# Reshaping a nanobody against the ribonuclease P protein

The target was the protein component of ribonuclease P from Nautiliaceae: MSGLNKKEIKDVLKKGKRFYSDNFLLYYLPSDTLKVSPIVSKKISKKAVIRNKIKRRIRYIAYNLLSNGGFAIVAKKDISEYDFEKLYEEFKKLATKIN

The starting binder was a nanobody (VHH) of 116 residues: QVQLVESGGGLVRTGGSLRLSCAASGSSSHDLAFKWYRQAPGLQREWIATIPDKGEIKYASSVEGRFTGSRENEETVYLYLNNLEPEDTAVYYCEVFEFGSDQRYWGQGTQVTVSS

Predicted starting complex, target first:
Amino acid sequence: MSGLNKKEIKDVLKKGKRFYSDNFLLYYLPSDTLKVSPIVSKKISKKAVIRNKIKRRIRYIAYNLLSNGGFAIVAKKDISEYDFEKLYEEFKKLATKIN
Amino acid sequence: QVQLVESGGGLVRTGGSLRLSCAASGSSSHDLAFKWYRQAPGLQREWIATIPDKGEIKYASSVEGRFTGSRENEETVYLYLNNLEPEDTAVYYCEVFEFGSDQRYWGQGTQVTVSS
Repeated sequence: MSGLNKKEIKDVLKKGKRFYSDNFLLYYLPSDTLKVSPIVSKKISKKAVIRNKIKRRIRYIAYNLLSNGGFAIVAKKDISEYDFEKLYEEFKKLATKIN
Repeated sequence: QVQLVESGGGLVRTGGSLRLSCAASGSSSHDLAFKWYRQAPGLQREWIATIPDKGEIKYASSVEGRFTGSRENEETVYLYLNNLEPEDTAVYYCEVFEFGSDQRYWGQGTQVTVSS
């Protein structure tokens, strides 16, 4: 796993800068590499296969668009079947605010 | 398991150019994002460029306009270093992220030394 460990997730959620878009809530702390932890609550979907699909979509988009940092990225909606290009462009705009 | 082979470093005079390469092998997904970093002695590792699986190549402001990344294929990327200055002296690292497995791999680094 190339994400944040449990302590790092706790720290970024408490102390991190917050960035918002329609589908994503990002918590950010500086790091010399990129670490990404998607967070998908059971309120978004009770089906683990769907939550895992959402996490894979978030990791793909984040690792393509973000530079250095420790990120916890919360899915605000069940985006598992959303138009990928629209999600990608939404995230790209969000990413310009961070770096 | 993904294996990374970096090459292309060396000694070059100020104003010179080098091409670094990073070749990944052993990926089952072939969906790979690459990042270039460098680290000079006594300094923190610095992100230089991202060559994504999808989308535009991005550069750190410190190297934009002088360094150019490119992707030859799914598993091989380059970093062209132009107009090199002594402050570019560092070990240059390639990182690959393999989608699917969500595993990150680092190369051993390649030394770039820029003399006056």

The site centered on a target helix that displayed Arg59, Tyr60, Tyr63 and Asn64. The nanobody's CDR loops gathered around this helix, while its framework lay against the target's Asp32 to Leu34 and the loop containing Ser67 and Asn68. Numbering is sequential along each chain and follows no antibody scheme.

All structures and outcomes here were computed, and none was checked by experiment. Each mutant was made from the best design so far, called the parent, and compared with it.

## The loops around the target helix

The A33P mutant was predicted to bind about as well as the parent, which was retained. In CDR1, Ala33 had only grazed the target's Tyr63 and Asn64, whereas proline rested against Asn64. The binder's Lys35 gained a hydrogen bond to the Tyr63 backbone but stopped packing on the target's Leu34, and the binder's Lys54 lost contact with Asn64 and Phe84. Gains and losses may have canceled.

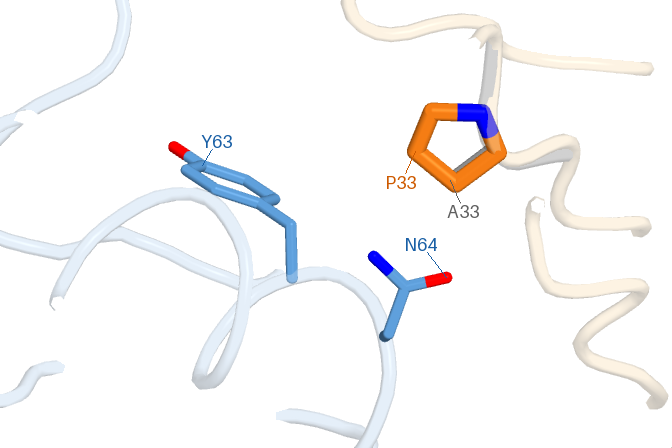
A33P beside the target's Tyr63 and Asn64, with the old side chain in gray, the new one in orange and target residues in blue. The close-ups each come from a single predicted structure, whose polar contacts are dashed; the description keeps to bonds found in a majority of the models.

Swapping in F99S gave a stronger predicted binder, which became the parent. In CDR3, Phe99 had lain against the target's Tyr60 and Tyr63, while serine touched only Tyr60. The binder's Lys35 now packed on Tyr63 and hydrogen bonded to its backbone, and its Phe97 reached the target's Arg59, although its Tyr37 and Lys54 lost contacts. Removing the bulky ring may have let neighboring residues settle against the helix.

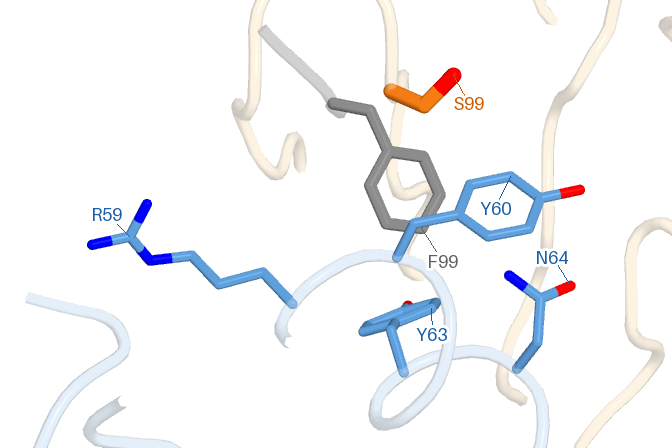
F99S with the target's Arg59, Tyr60, Tyr63 and Asn64.

Taken on its own, P52S appeared neutral for predicted binding and was not kept. Proline and serine at this CDR2 position both packed on the target's Asn64, so the ring seemed dispensable. A new salt bridge between the binder's Glu56 and the target's Lys92 brought no evident benefit.

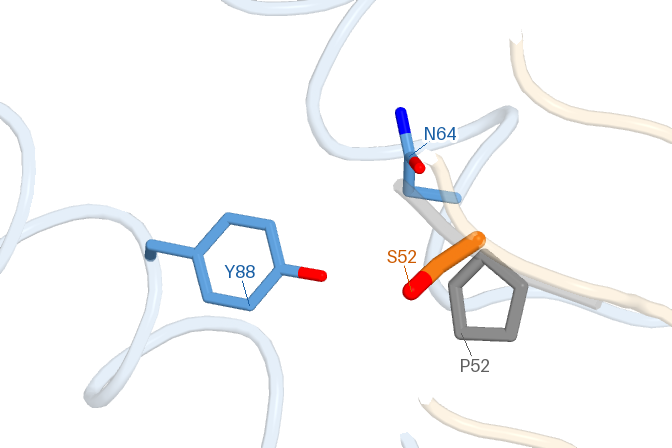
P52S with the target's Asn64 and Tyr88.

Set against the parent, the S99I mutant was predicted to bind far more weakly. Ser99 had sat against the target's Tyr60, but with isoleucine the complex could not be modeled reliably. The contacts therefore gave no explanation, though a branched hydrophobic side chain may have been too bulky for this spot.

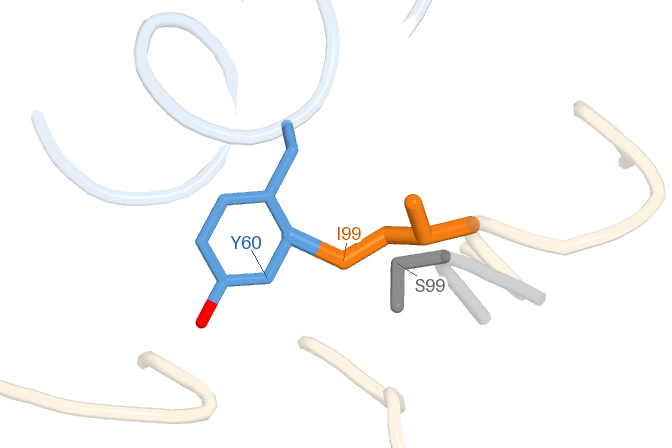
S99I and the target's Tyr60.

E95G seemed to make no difference to predicted binding, and the parent stood. Glu95, at the base of CDR3, had packed on the target's Tyr63 and hydrogen bonded to it through both side chain and backbone. Glycine scarcely reached that tyrosine, while the binder's Tyr37 recovered a hydrogen bond to the target's Asn68. The glutamate's contacts apparently offered little net benefit.

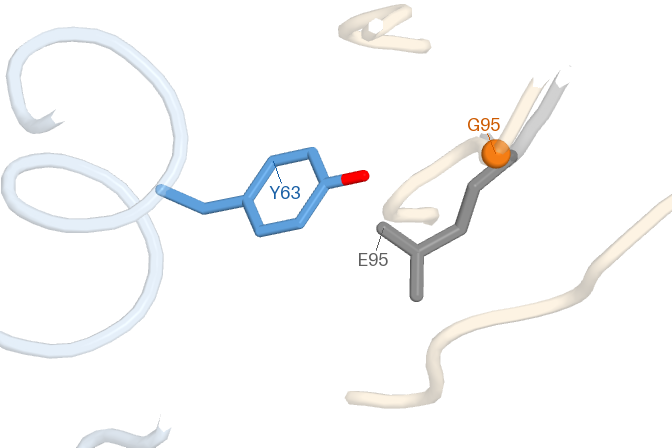
E95G and the target's Tyr63.

The A33L mutant was expected to bind much less avidly than the parent. In this parent, Ala33 packed on the target's Tyr63, and leucine left the binder without a dependable placement. Since alanine and proline had both been accommodated, the likely limit was space between CDR1 and the helix.

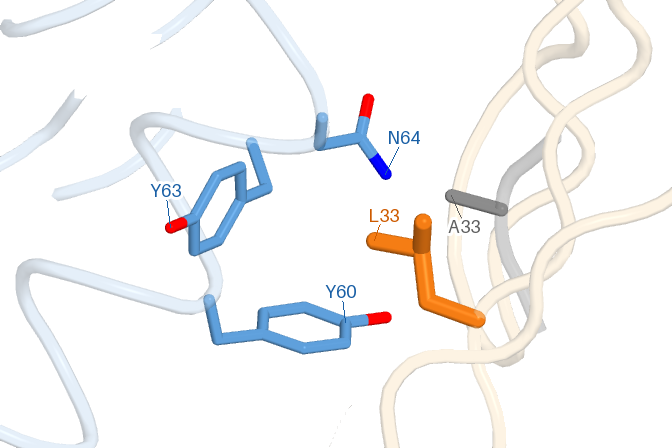
A33L with the target's Tyr60, Tyr63 and Asn64.

## CDR3 and the target's arginines and tyrosines

Introducing F97Y left a weaker predicted binder. Phe97 in CDR3 had nestled among the target's Arg59, Tyr60 and Tyr63. Tyrosine kept Arg59 and Tyr63 but lost Tyr60, and its hydroxyl made no hydrogen bond to the target. Burying a polar group without a partner is costly, which may explain the preference for a plain aromatic ring.

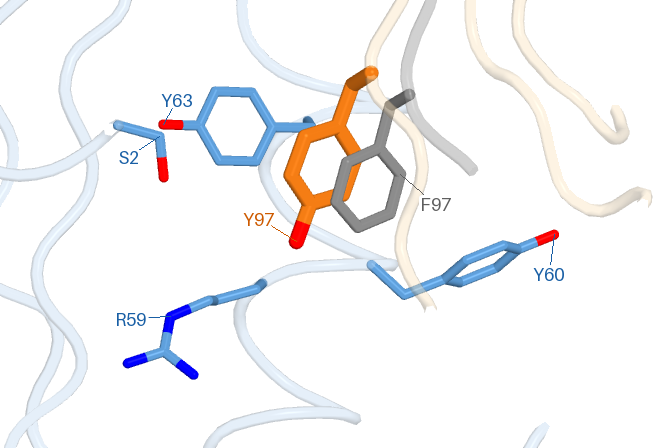
F97Y with the target's Ser2, Arg59, Tyr60 and Tyr63.

By itself, E95R appeared to disfavor binding in the prediction. Arginine gave up the glutamate's contacts with the target's Tyr63 and instead hydrogen bonded to Thr33 and the Leu34 backbone. The binder's Arg104 lost its own bond to that backbone and bonded to the target's Ser2, while the binder's Tyr37 regained Asn68. The two arginines may have competed for one site, on a target already rich in positive charge.

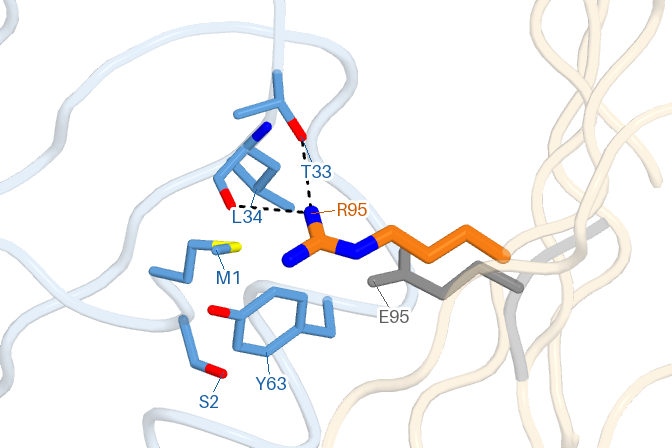
E95R with the target's Ser2, Thr33, Leu34 and Tyr63.

Compared with the parent, the S99G mutant was predicted to bind equally well, so serine stayed. Glycine lost the packing on the target's Tyr60 and made no lasting contact of its own. This suggested that serine's merit lay mostly in being small.

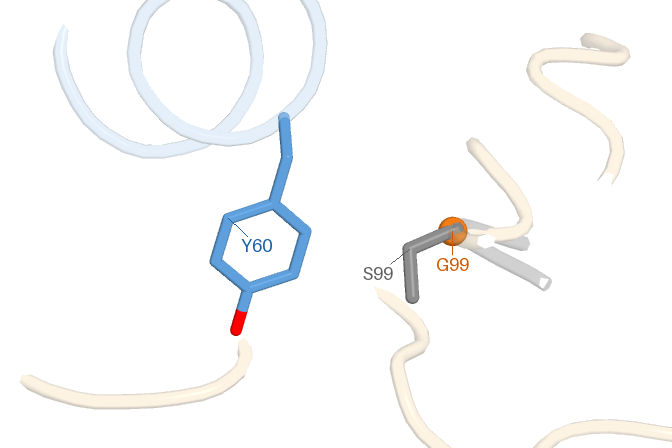
S99G and the target's Tyr60.

D102W seemed to hurt predicted binding severely. Asp102 in CDR3 had packed on the target's Arg59 and formed a salt bridge with it. With tryptophan, no trustworthy arrangement of the complex emerged. The substitution removed a complementary charge and added a large ring, and either could have been responsible.

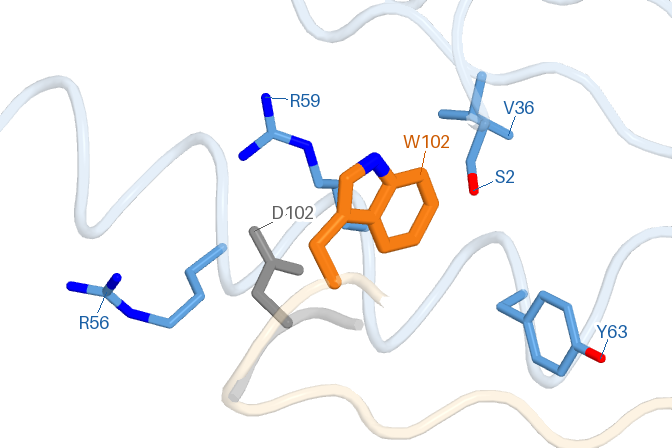
D102W with target residues including Arg56, Arg59 and Tyr63.

The F97K mutant was also predicted to bind far less avidly than the parent. It gave no reliable bound structure to compare with the packing of Phe97 on the target's Arg59, Tyr60 and Tyr63. Lysine plausibly suited this patch poorly because it lacked a flat nonpolar face and brought a positive charge near Arg59.

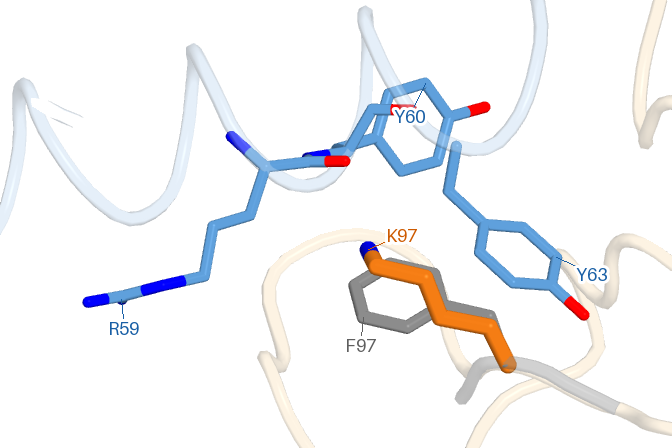
F97K laid onto the parent's pose, with the target's Arg59, Tyr60 and Tyr63.

Swapping in E95Q strengthened predicted binding, and this mutant became the parent. Unlike glutamate, glutamine had no persistent contact with Tyr63 or any other target residue, and the binder's Lys35 also stopped packing on Tyr63. The binder's Tyr37, however, hydrogen bonded to the target's Asn68 and Leu34 backbone.

The Asn68 bond had also returned with glycine and arginine, so it could not explain the gain alone. Nor could losing the negative charge, since glycine had only tied. A neutral side chain of glutamate's size may have supported the surrounding residues best.

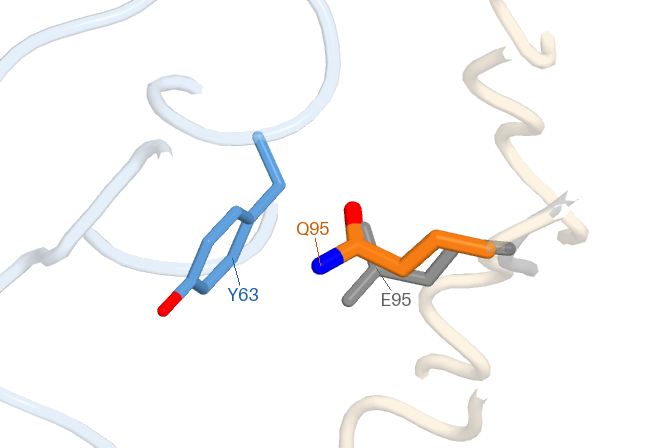
E95Q and the target's Tyr63.

Taken alone, S99Y appeared strongly unfavorable for predicted binding. Tyrosine packed on the target's Tyr60, as serine had. The binder's Ala33 and Lys35 gained packing on Tyr63, and its Thr50 on Asn64, but its Tyr37 and Arg104 lost hydrogen bonds to the target backbone at Leu34 and Ser2, respectively. As with phenylalanine and isoleucine, bulk here seemed to impair the overall fit, despite the added packing.

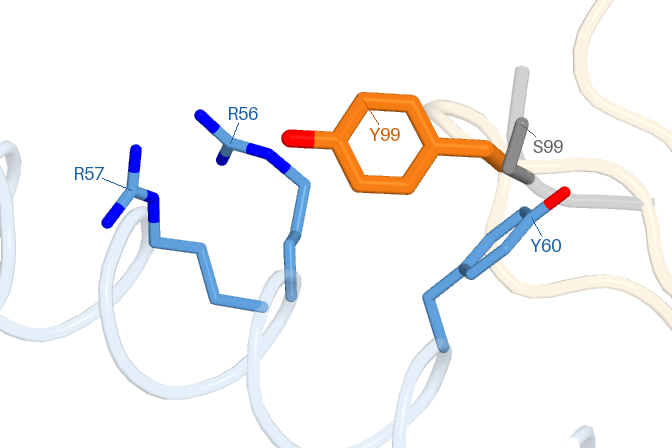
S99Y with the target's Arg56, Arg57 and Tyr60.

## CDR1 and the tip of CDR3

Against the parent carrying F99S/E95Q, the A33P mutant was predicted to bind more tightly, and it was carried forward. Ala33 had packed only on the target's Asn64, whereas proline spanned Tyr63 and Asn64. The binder's Asp31 came to rest on the target's Tyr60, and its Arg104 traded a hydrogen bond to the Ser2 backbone for one to Thr33. The binder's Lys35 lost its bond to the Tyr63 backbone, and its Ser99 no longer packed on Tyr60.

This substitution had been neutral in the starting design. The intervening changes may have positioned CDR1 so that proline's compact, rigid ring could meet both helix residues. A neutral substitution can thus be worth retesting once its surroundings change.

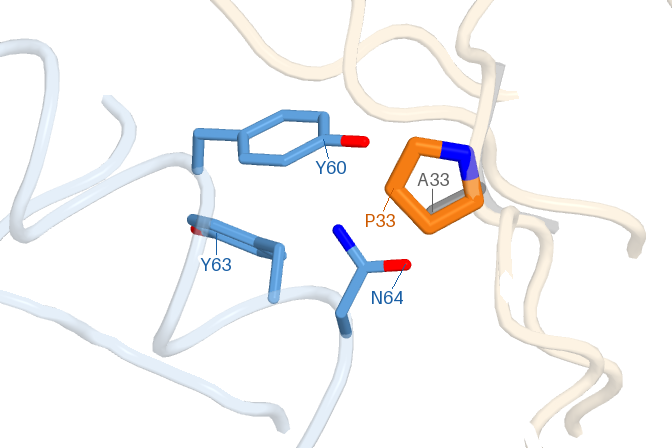
A33P with the target's Tyr60, Tyr63 and Asn64.

H30R seemed neutral for predicted binding and was not adopted. Neither histidine nor arginine at this CDR1 position made sustained contact with the target, so the new charge probably lay too far away to matter.

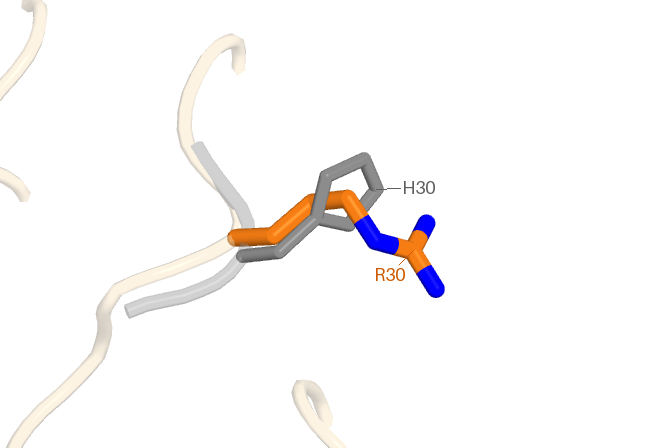
H30R, with no target residue close enough to be drawn.

The G100E mutant was expected to bind less avidly than the parent. The backbone of Gly100 in CDR3 had hydrogen bonded to the target's Arg56. Glutamate might have seemed a natural partner for arginine, yet it made no stable target contact. The binder's Ser99 and Asp102 also lost Arg56, and its Phe97 lost Tyr60. Glycine probably allowed a loop shape that turned backbone groups toward the arginine.

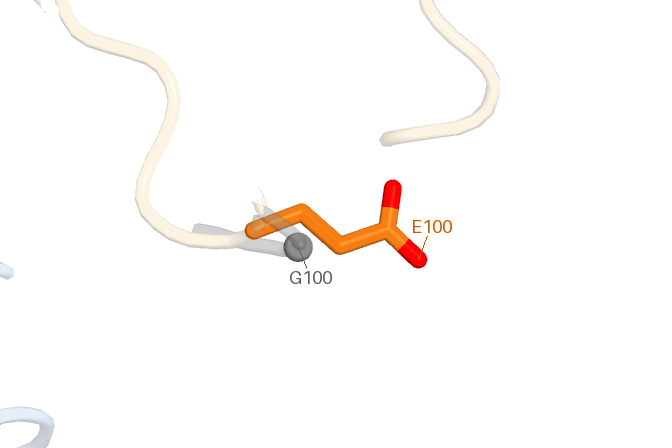
G100E, with no target residue close enough to be drawn.

## The interface as a whole

The best design carried A33P/E95Q/F99S. It was predicted to bind far better than the starting nanobody, and its interface was modeled with confidence.

Its sequence was: QVQLVESGGGLVRTGGSLRLSCAASGSSSHDLPFKWYRQAPGLQREWIATIPDKGEIKYASSVEGRFTGSRENEETVYLYLNNLEPEDTAVYYCQVFESGSDQRYWGQGTQVTVSS

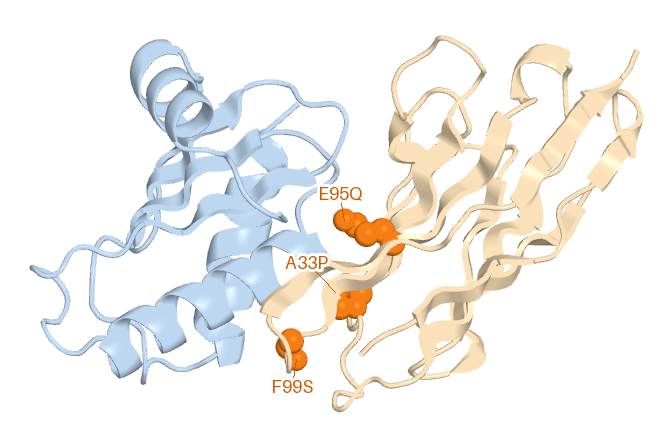
The final complex, with the target in pale blue, the binder in pale orange and the side chains that differ from the start as orange spheres.

The predictions favored a close, uncrowded fit against the target helix. On the binder, they favored phenylalanine at 97 against the target's Arg59, Tyr60 and Tyr63, and aspartate at 102 to pair with Arg59. A small residue at 99 and glycine at 100 suited the loop whose backbone bonded to the target's Arg56. Neutral glutamine did best at 95, as did proline at 33 once the other substitutions were present. The binder's Lys35, Tyr37, Trp47, Arg104 and Trp106 engaged the target's neighboring strand and loops, and its Asp53 bonded to Tyr60 and Asn64, but none of these was varied.

The predictions disfavored bulky side chains at binder positions 33 and 99, a hydroxyl or positive charge at 97, arginine at 95, glutamate at 100 and tryptophan at 102. They favored leaving the loops room to lie against the helix over simply adding side-chain contacts.